Student: What surface does this 86-residue minibinder cover on its target, a contact-dependent growth inhibition system immunity protein from Prevotellaceae?

The target is: MKMEQENNSKGLTARILGEQPTALQKTLNKTISQLLHHEWVGPTPTHDDSFIQQNLYRLYHTIVADLDIEDVRFLINQEILLDDMMPIALGYLRMNILAEGDFYEGDLLNAVLSVSNIFWENHLELKMSLKNIINENLGVIESSDIPRKVIRNTENFLFDS

The starting binder is: MSSEVLKLNGPGSVVTFDSELDGRRLSIEVRARKTFLARVDGEVRLAFIFAIPFRVDGGRLEYAEASAADPTVDQVLEAIRRTLAE

Co-folded model of the target and the binder:
Amino acid sequence: MKMEQENNSKGLTARILGEQPTALQKTLNKTISQLLHHEWVGPTPTHDDSFIQQNLYRLYHTIVADLDIEDVRFLINQEILLDDMMPIALGYLRMNILAEGDFYEGDLLNAVLSVSNIFWENHLELKMSLKNIINENLGVIESSDIPRKVIRNTENFLFDS
Amino acid sequence: MSSEVLKLNGPGSVVTFDSELDGRRLSIEVRARKTFLARVDGEVRLAFIFAIPFRVDGGRLEYAEASAADPTVDQVLEAIRRTLAE
């Protein structure tokens, strides 16, 4: 069974999170600011500020239910709210291991794989879940024309000591 | 220094070209992924975050990124050079 991702990305984070344990579902209507437990500090970013800062400000005021796949990829890449974002990202990867944010096929997988080892050491159940997702999709990964760094990072994750 | 400016018309725009770097042949795609307003040389201008999938001598897909108000071939090649040096 394959999933049609293109036509149904709107609200997909909410659907994924709705399939998670009840504690994770409580975040659906919370903003990133609320999950972090503090407000944006300093002035509203302007054109003098980096894209990262401008995008973080927008996300601070976005509820989890309204995050799209690129928003999840971005937050994971910045290592923000990993406890909340990782289960959502793994949900996307279960549906399509090559799920794409804004940059390339597999960019979500690469962001997930690039998270520091400290996160994985403290979340062994999620680590095993990701290993299972990857192993179930090795054929798709190996036959795909995706960047070499994604392949390398997948191998490193599967075979870490 | 200036070089040829790539014509990107907004998110989803793609420009492809071949080039050469240090005697190696490059097949390059440049994809506009995000636009935002940025201050460049004292003026507010539209800038791009763009993806640069590329191949060296027809090999495996590689990936670089860059941002600029006026994306140029030289900026793309520099992003590629940095990626290959990693």

Tutor: It covers a patch of loops and helices, mostly with its own strands. The target offers the aromatic rings of F51, F103 and Y104, a polar site at H47 and D48, the acidic E100 and D102, and a stretch from D145 to K149 that mixes charged and nonpolar side chains. The structures and outcomes here are all computed rather than measured.

Student: The first trial combines L37S, V44N and L61Y in the binder. Tighter or looser binding?

Tutor: Looser, by prediction. Binder L37 and V44 rest against target H47, while binder L61 nestles against target D145, I146 and P147. The variant has no reliable placement, so its contacts are unknown. Lost nonpolar packing is plausible, but no single replacement can be blamed.

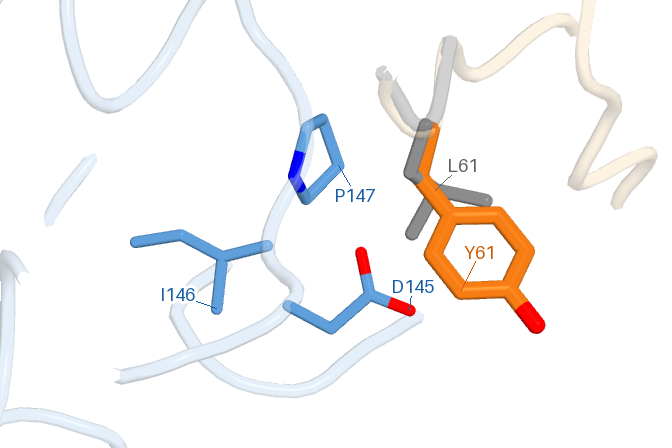
L61Y is overlaid on the earlier pose, with the old side chain gray, the new one orange, and target D145, I146 and P147 blue. Each close-up shows one of several predicted models, with close polar atoms joined by dashes; the text counts only contacts that most of the models share.

Student: Relative to the start, would R60Y be expected to raise or lower binding?

Tutor: Lower it, most likely. Binder R60 sits in a loop and lies against target R148 despite their like charges. Where the tyrosine goes is uncertain; a stiff ring may fit less easily than a flexible arginine.

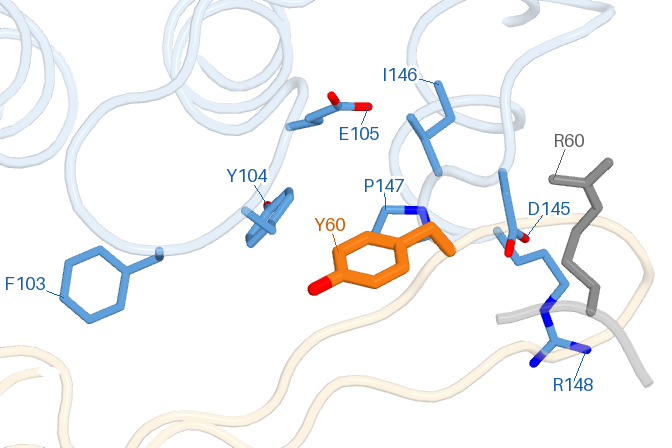
R60Y is overlaid on the earlier pose near target F103, Y104 and D145 through R148.

Student: What does E65M do to affinity?

Tutor: It lowers the predicted affinity. Binder E65, on strand 4, touches target F103. Methionine ordinarily suits an aromatic neighbour, and the variant has no dependable pose, so the contacts don't explain this loss.

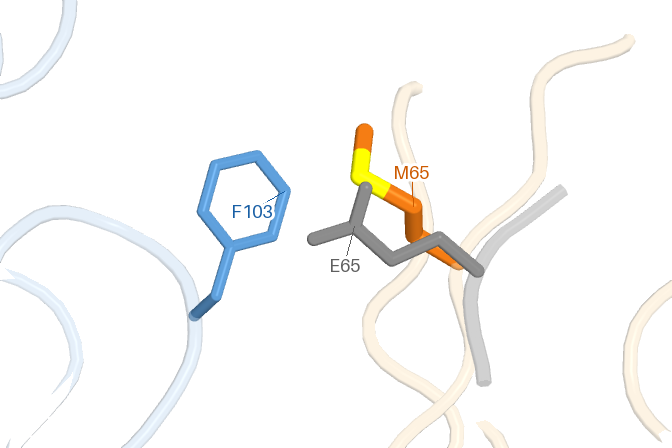
E65M is shown beside target F103.

Student: If R60W went in, would the complex be more or less stable?

Tutor: Less stable, as modelled, with no trustworthy view of whether the contact with target R148 survives. Tyrosine and tryptophan both lose here, suggesting that this loop position takes large rings poorly.

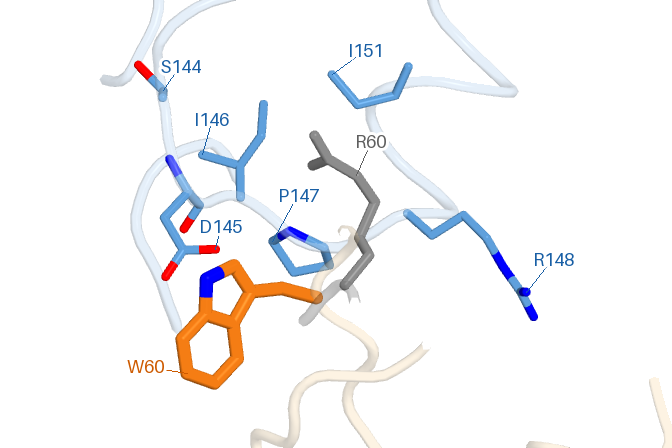
R60W is superimposed on the earlier pose beside target S144 through R148 and I151.

Student: Will the target be bound less tightly after R55G?

Tutor: Yes, less tightly in the prediction. Binder R55, on strand 3, forms a salt bridge with target D145. The new arrangement is unclear, but glycine cannot supply that charge and may also loosen the strand.

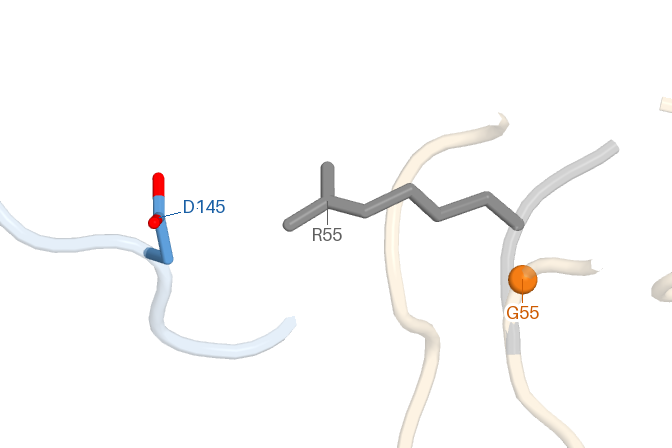
R55G is shown with target D145.

Student: Tighter or looser after F36W, E62A and Y63R together?

Tutor: Predicted to be looser. Binder F36 meets target F51, binder E62 pairs with target R148, and binder Y63 lies against target Y104, P147 and K149. The variant cannot be placed with confidence. Removing an acid and adding a base near target R148 and K149 could be unfavorable, though this trial doesn't separate the effects.

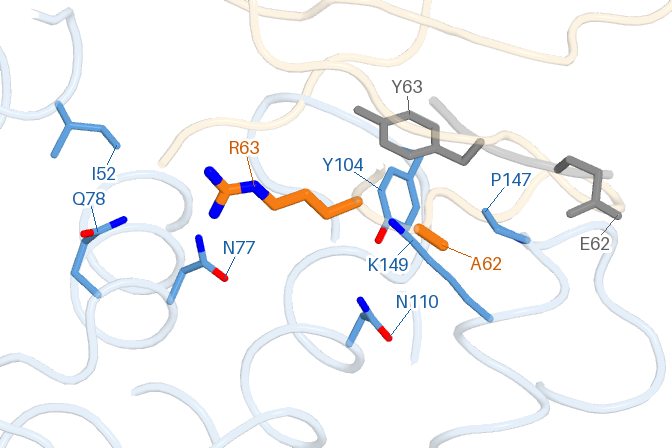
Y63R and E62A are overlaid on the earlier pose, with target residues including Y104, P147 and K149.

Student: Would Y63W alone be expected to raise or lower binding?

Tutor: Probably lower it. Tryptophan keeps this strand 4 position aromatic, yet no convincing pose emerges. The space by target Y104, P147 and K149 may suit the size and shape of tyrosine in particular.

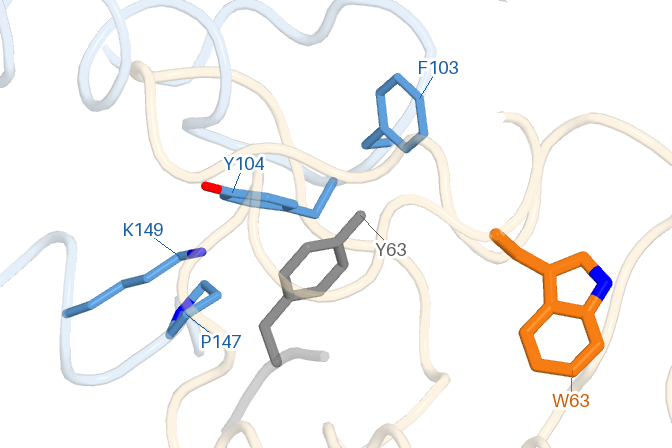
Y63W is superimposed on the earlier pose among target F103, Y104, P147 and K149.

Student: What does R55N do to affinity?

Tutor: Computed affinity falls, and the binder's position is unresolved. Asparagine is polar but short and neutral. Like glycine, it cannot form the salt bridge to target D145, which suggests that arginine's charge and reach matter.

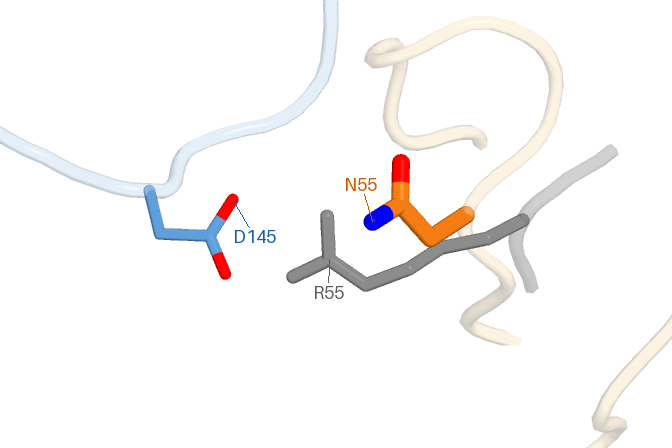
R55N is overlaid on the earlier pose next to target D145.

Student: With A51G, would the complex be more or less stable?

Tutor: Less stable, by prediction, so the start remains the best design so far. Binder A51 only grazes target F103, and the variant's contacts are uncertain. So light a touch explains little; glycine may instead destabilize strand 3.

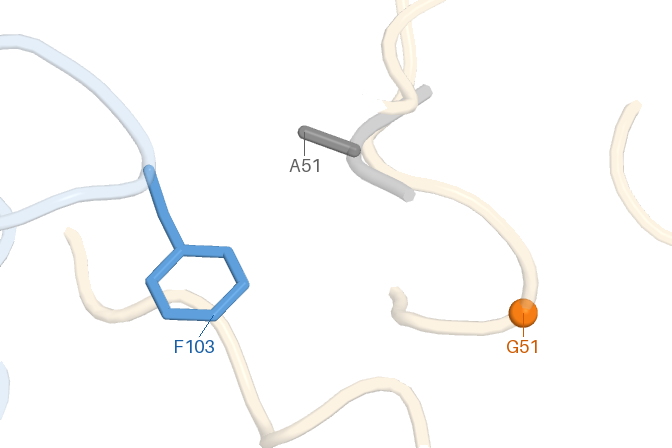
A51G is superimposed on the earlier pose near target F103.

Student: Will the target be bound less tightly after L61V?

Tutor: Yes, that is the expectation. Binder L61 fits against target D145, I146 and P147, while its backbone hydrogen-bonds to that of target R148. Valine gives no reliable pose. Being shorter and branched nearer the backbone, it may not reach the same surface.

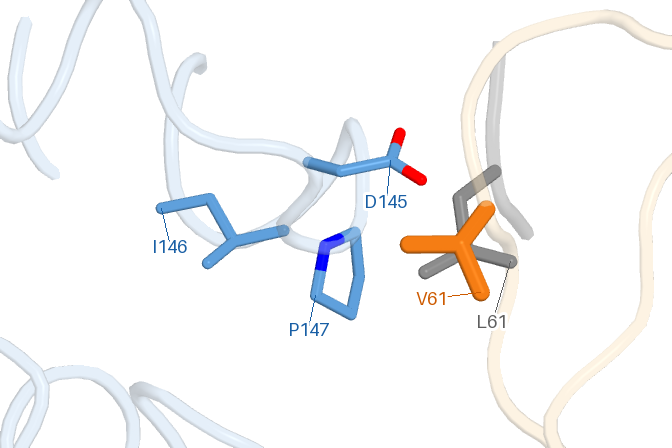
L61V is shown against target D145, I146 and P147.

Student: Tighter or looser after L37P?

Tutor: Much tighter, as predicted, and this becomes the best design so far. On strand 2, proline keeps leucine's contact with target H47, and its backbone gains a hydrogen bond to target Q54. Proline often disrupts strands, but here its ring may hold the backbone in a shape suited to that bond.

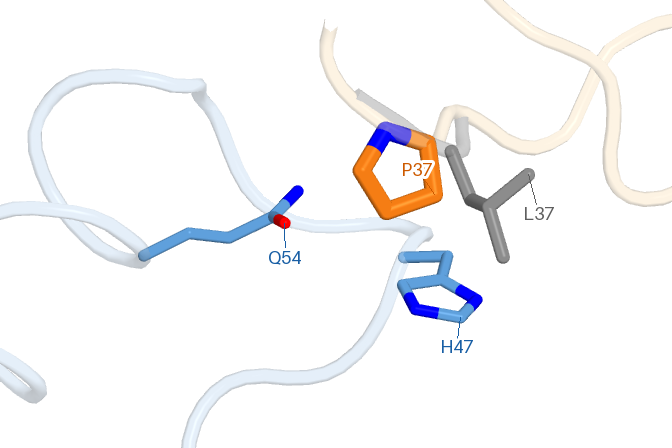
L37P is shown with target H47 and Q54.

Student: Relative to that design, would F36W alone be expected to raise or lower binding?

Tutor: Lower it sharply, most likely, so the design with only L37P stands. Binder F36, on strand 2, leans on target F51, whereas the tryptophan variant finds no clear placement. The larger ring may be hard to accommodate in this particular sequence.

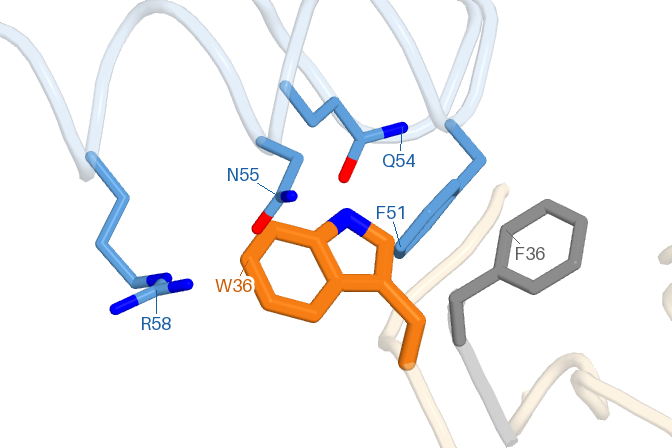
F36W is shown near target F51, Q54, N55 and R58.

Student: What does P53F do to affinity?

Tutor: It raises predicted affinity greatly, and joins L37P in the best design so far. Binder P53 makes no consistent contact with the target, while phenylalanine reaches target Y104. The gain could come from aromatic packing, from a more regular strand 3 without proline, or both.

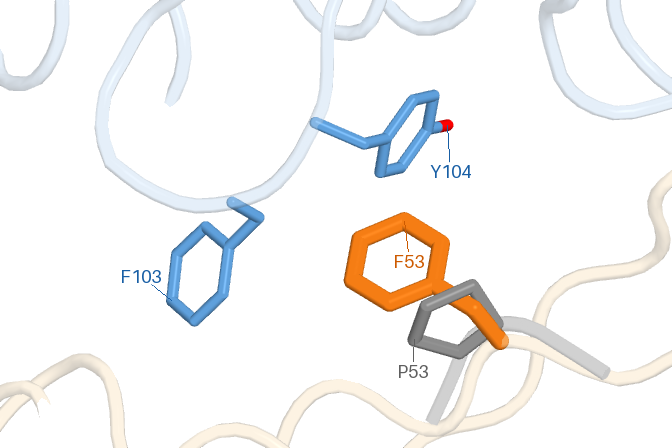
P53F is shown beside target F103 and Y104.

Student: If K34F went into that design, would the complex be more or less stable?

Tutor: Far less stable, as modelled, so the lysine stays. Binder K34, on strand 2, lies along target F51, D102 and F103 and forms a salt bridge with D102. The variant's contacts can't be established. Lysine probably suits this spot by offering both a nonpolar stem and a charged tip, and phenylalanine lacks the charge.

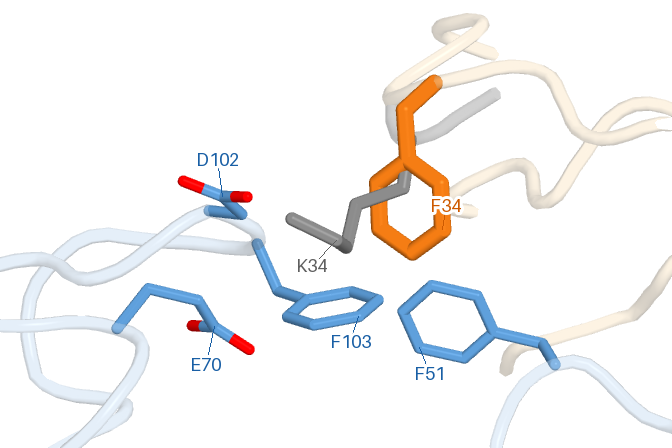
K34F is shown among target F51, E70, D102 and F103.

Student: Will the target be bound less tightly after K7P, F36W and P71L together?

Tutor: No, more tightly by prediction, and all three are kept. Binder W36 rests on target F51, as phenylalanine does. Binder loop positions 7 and 71 have no lasting target contact before or after, so the contacts don't explain the gain. F36W alone loses heavily in a design lacking P53F and these loop replacements. Its effect may depend on that context, or the loop replacements may outweigh its cost; none can be credited individually.

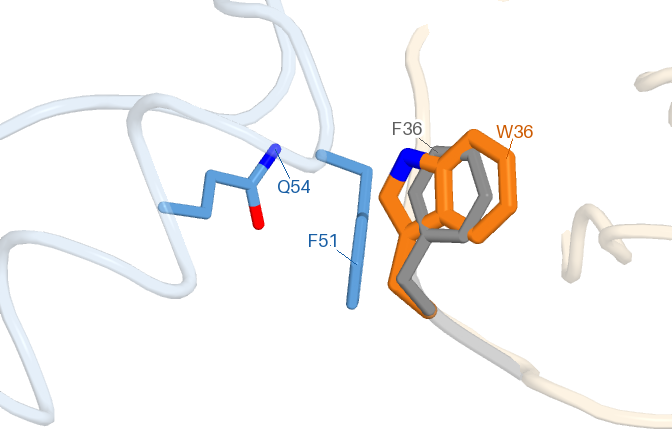
F36W is shown with target F51 and Q54.

Student: Which design is best overall?

Tutor: The one carrying K7P, F36W, L37P, P53F and P71L. It is predicted to bind far better than the start, with a confidently modelled interface.

Its sequence is: MSSEVLPLNGPGSVVTFDSELDGRRLSIEVRARKTWPARVDGEVRLAFIFAIFFRVDGGRLEYAEASAADLTVDQVLEAIRRTLAE

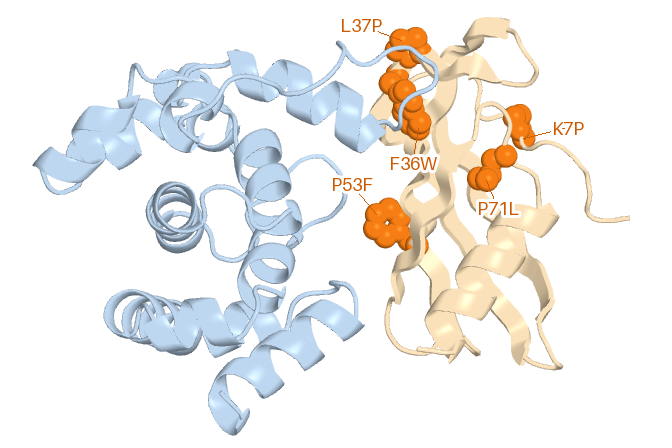
The final complex has the target in pale blue and the binder in pale orange, with side chains that differ from the start as orange spheres.

Student: So what does this target want from a binder?

Tutor: The predictions favor well-fitted cover for its aromatic residues: binder F53 and Y63 against target Y104, an aromatic ring at binder position 36 against target F51, and binder I49 against target F51 and F103. The large gains traceable to single replacements come from phenylalanine at 53 and from proline at 37, which meets target H47 and Q54.

They also favor matched charges: binder K34 with target D102, binder R39 with target D48, binder R55 with target D145, and binder E62 with target R148. In the binder's loop, they prefer arginine at 60 and leucine at 61, along target D145 to R148. Binder R33 on target F103 and binder V44 on target H47 complete the interface, though these, like R39, I49 and E62, are never tested alone.

The predictions argue against removing the positive charge at binder 34 or 55, placing large rings at 60, shortening L61 or enlarging Y63, and against glycine at 51 or methionine at 65. Tryptophan at 36 calls for caution, since it appears in a favored design only alongside other replacements.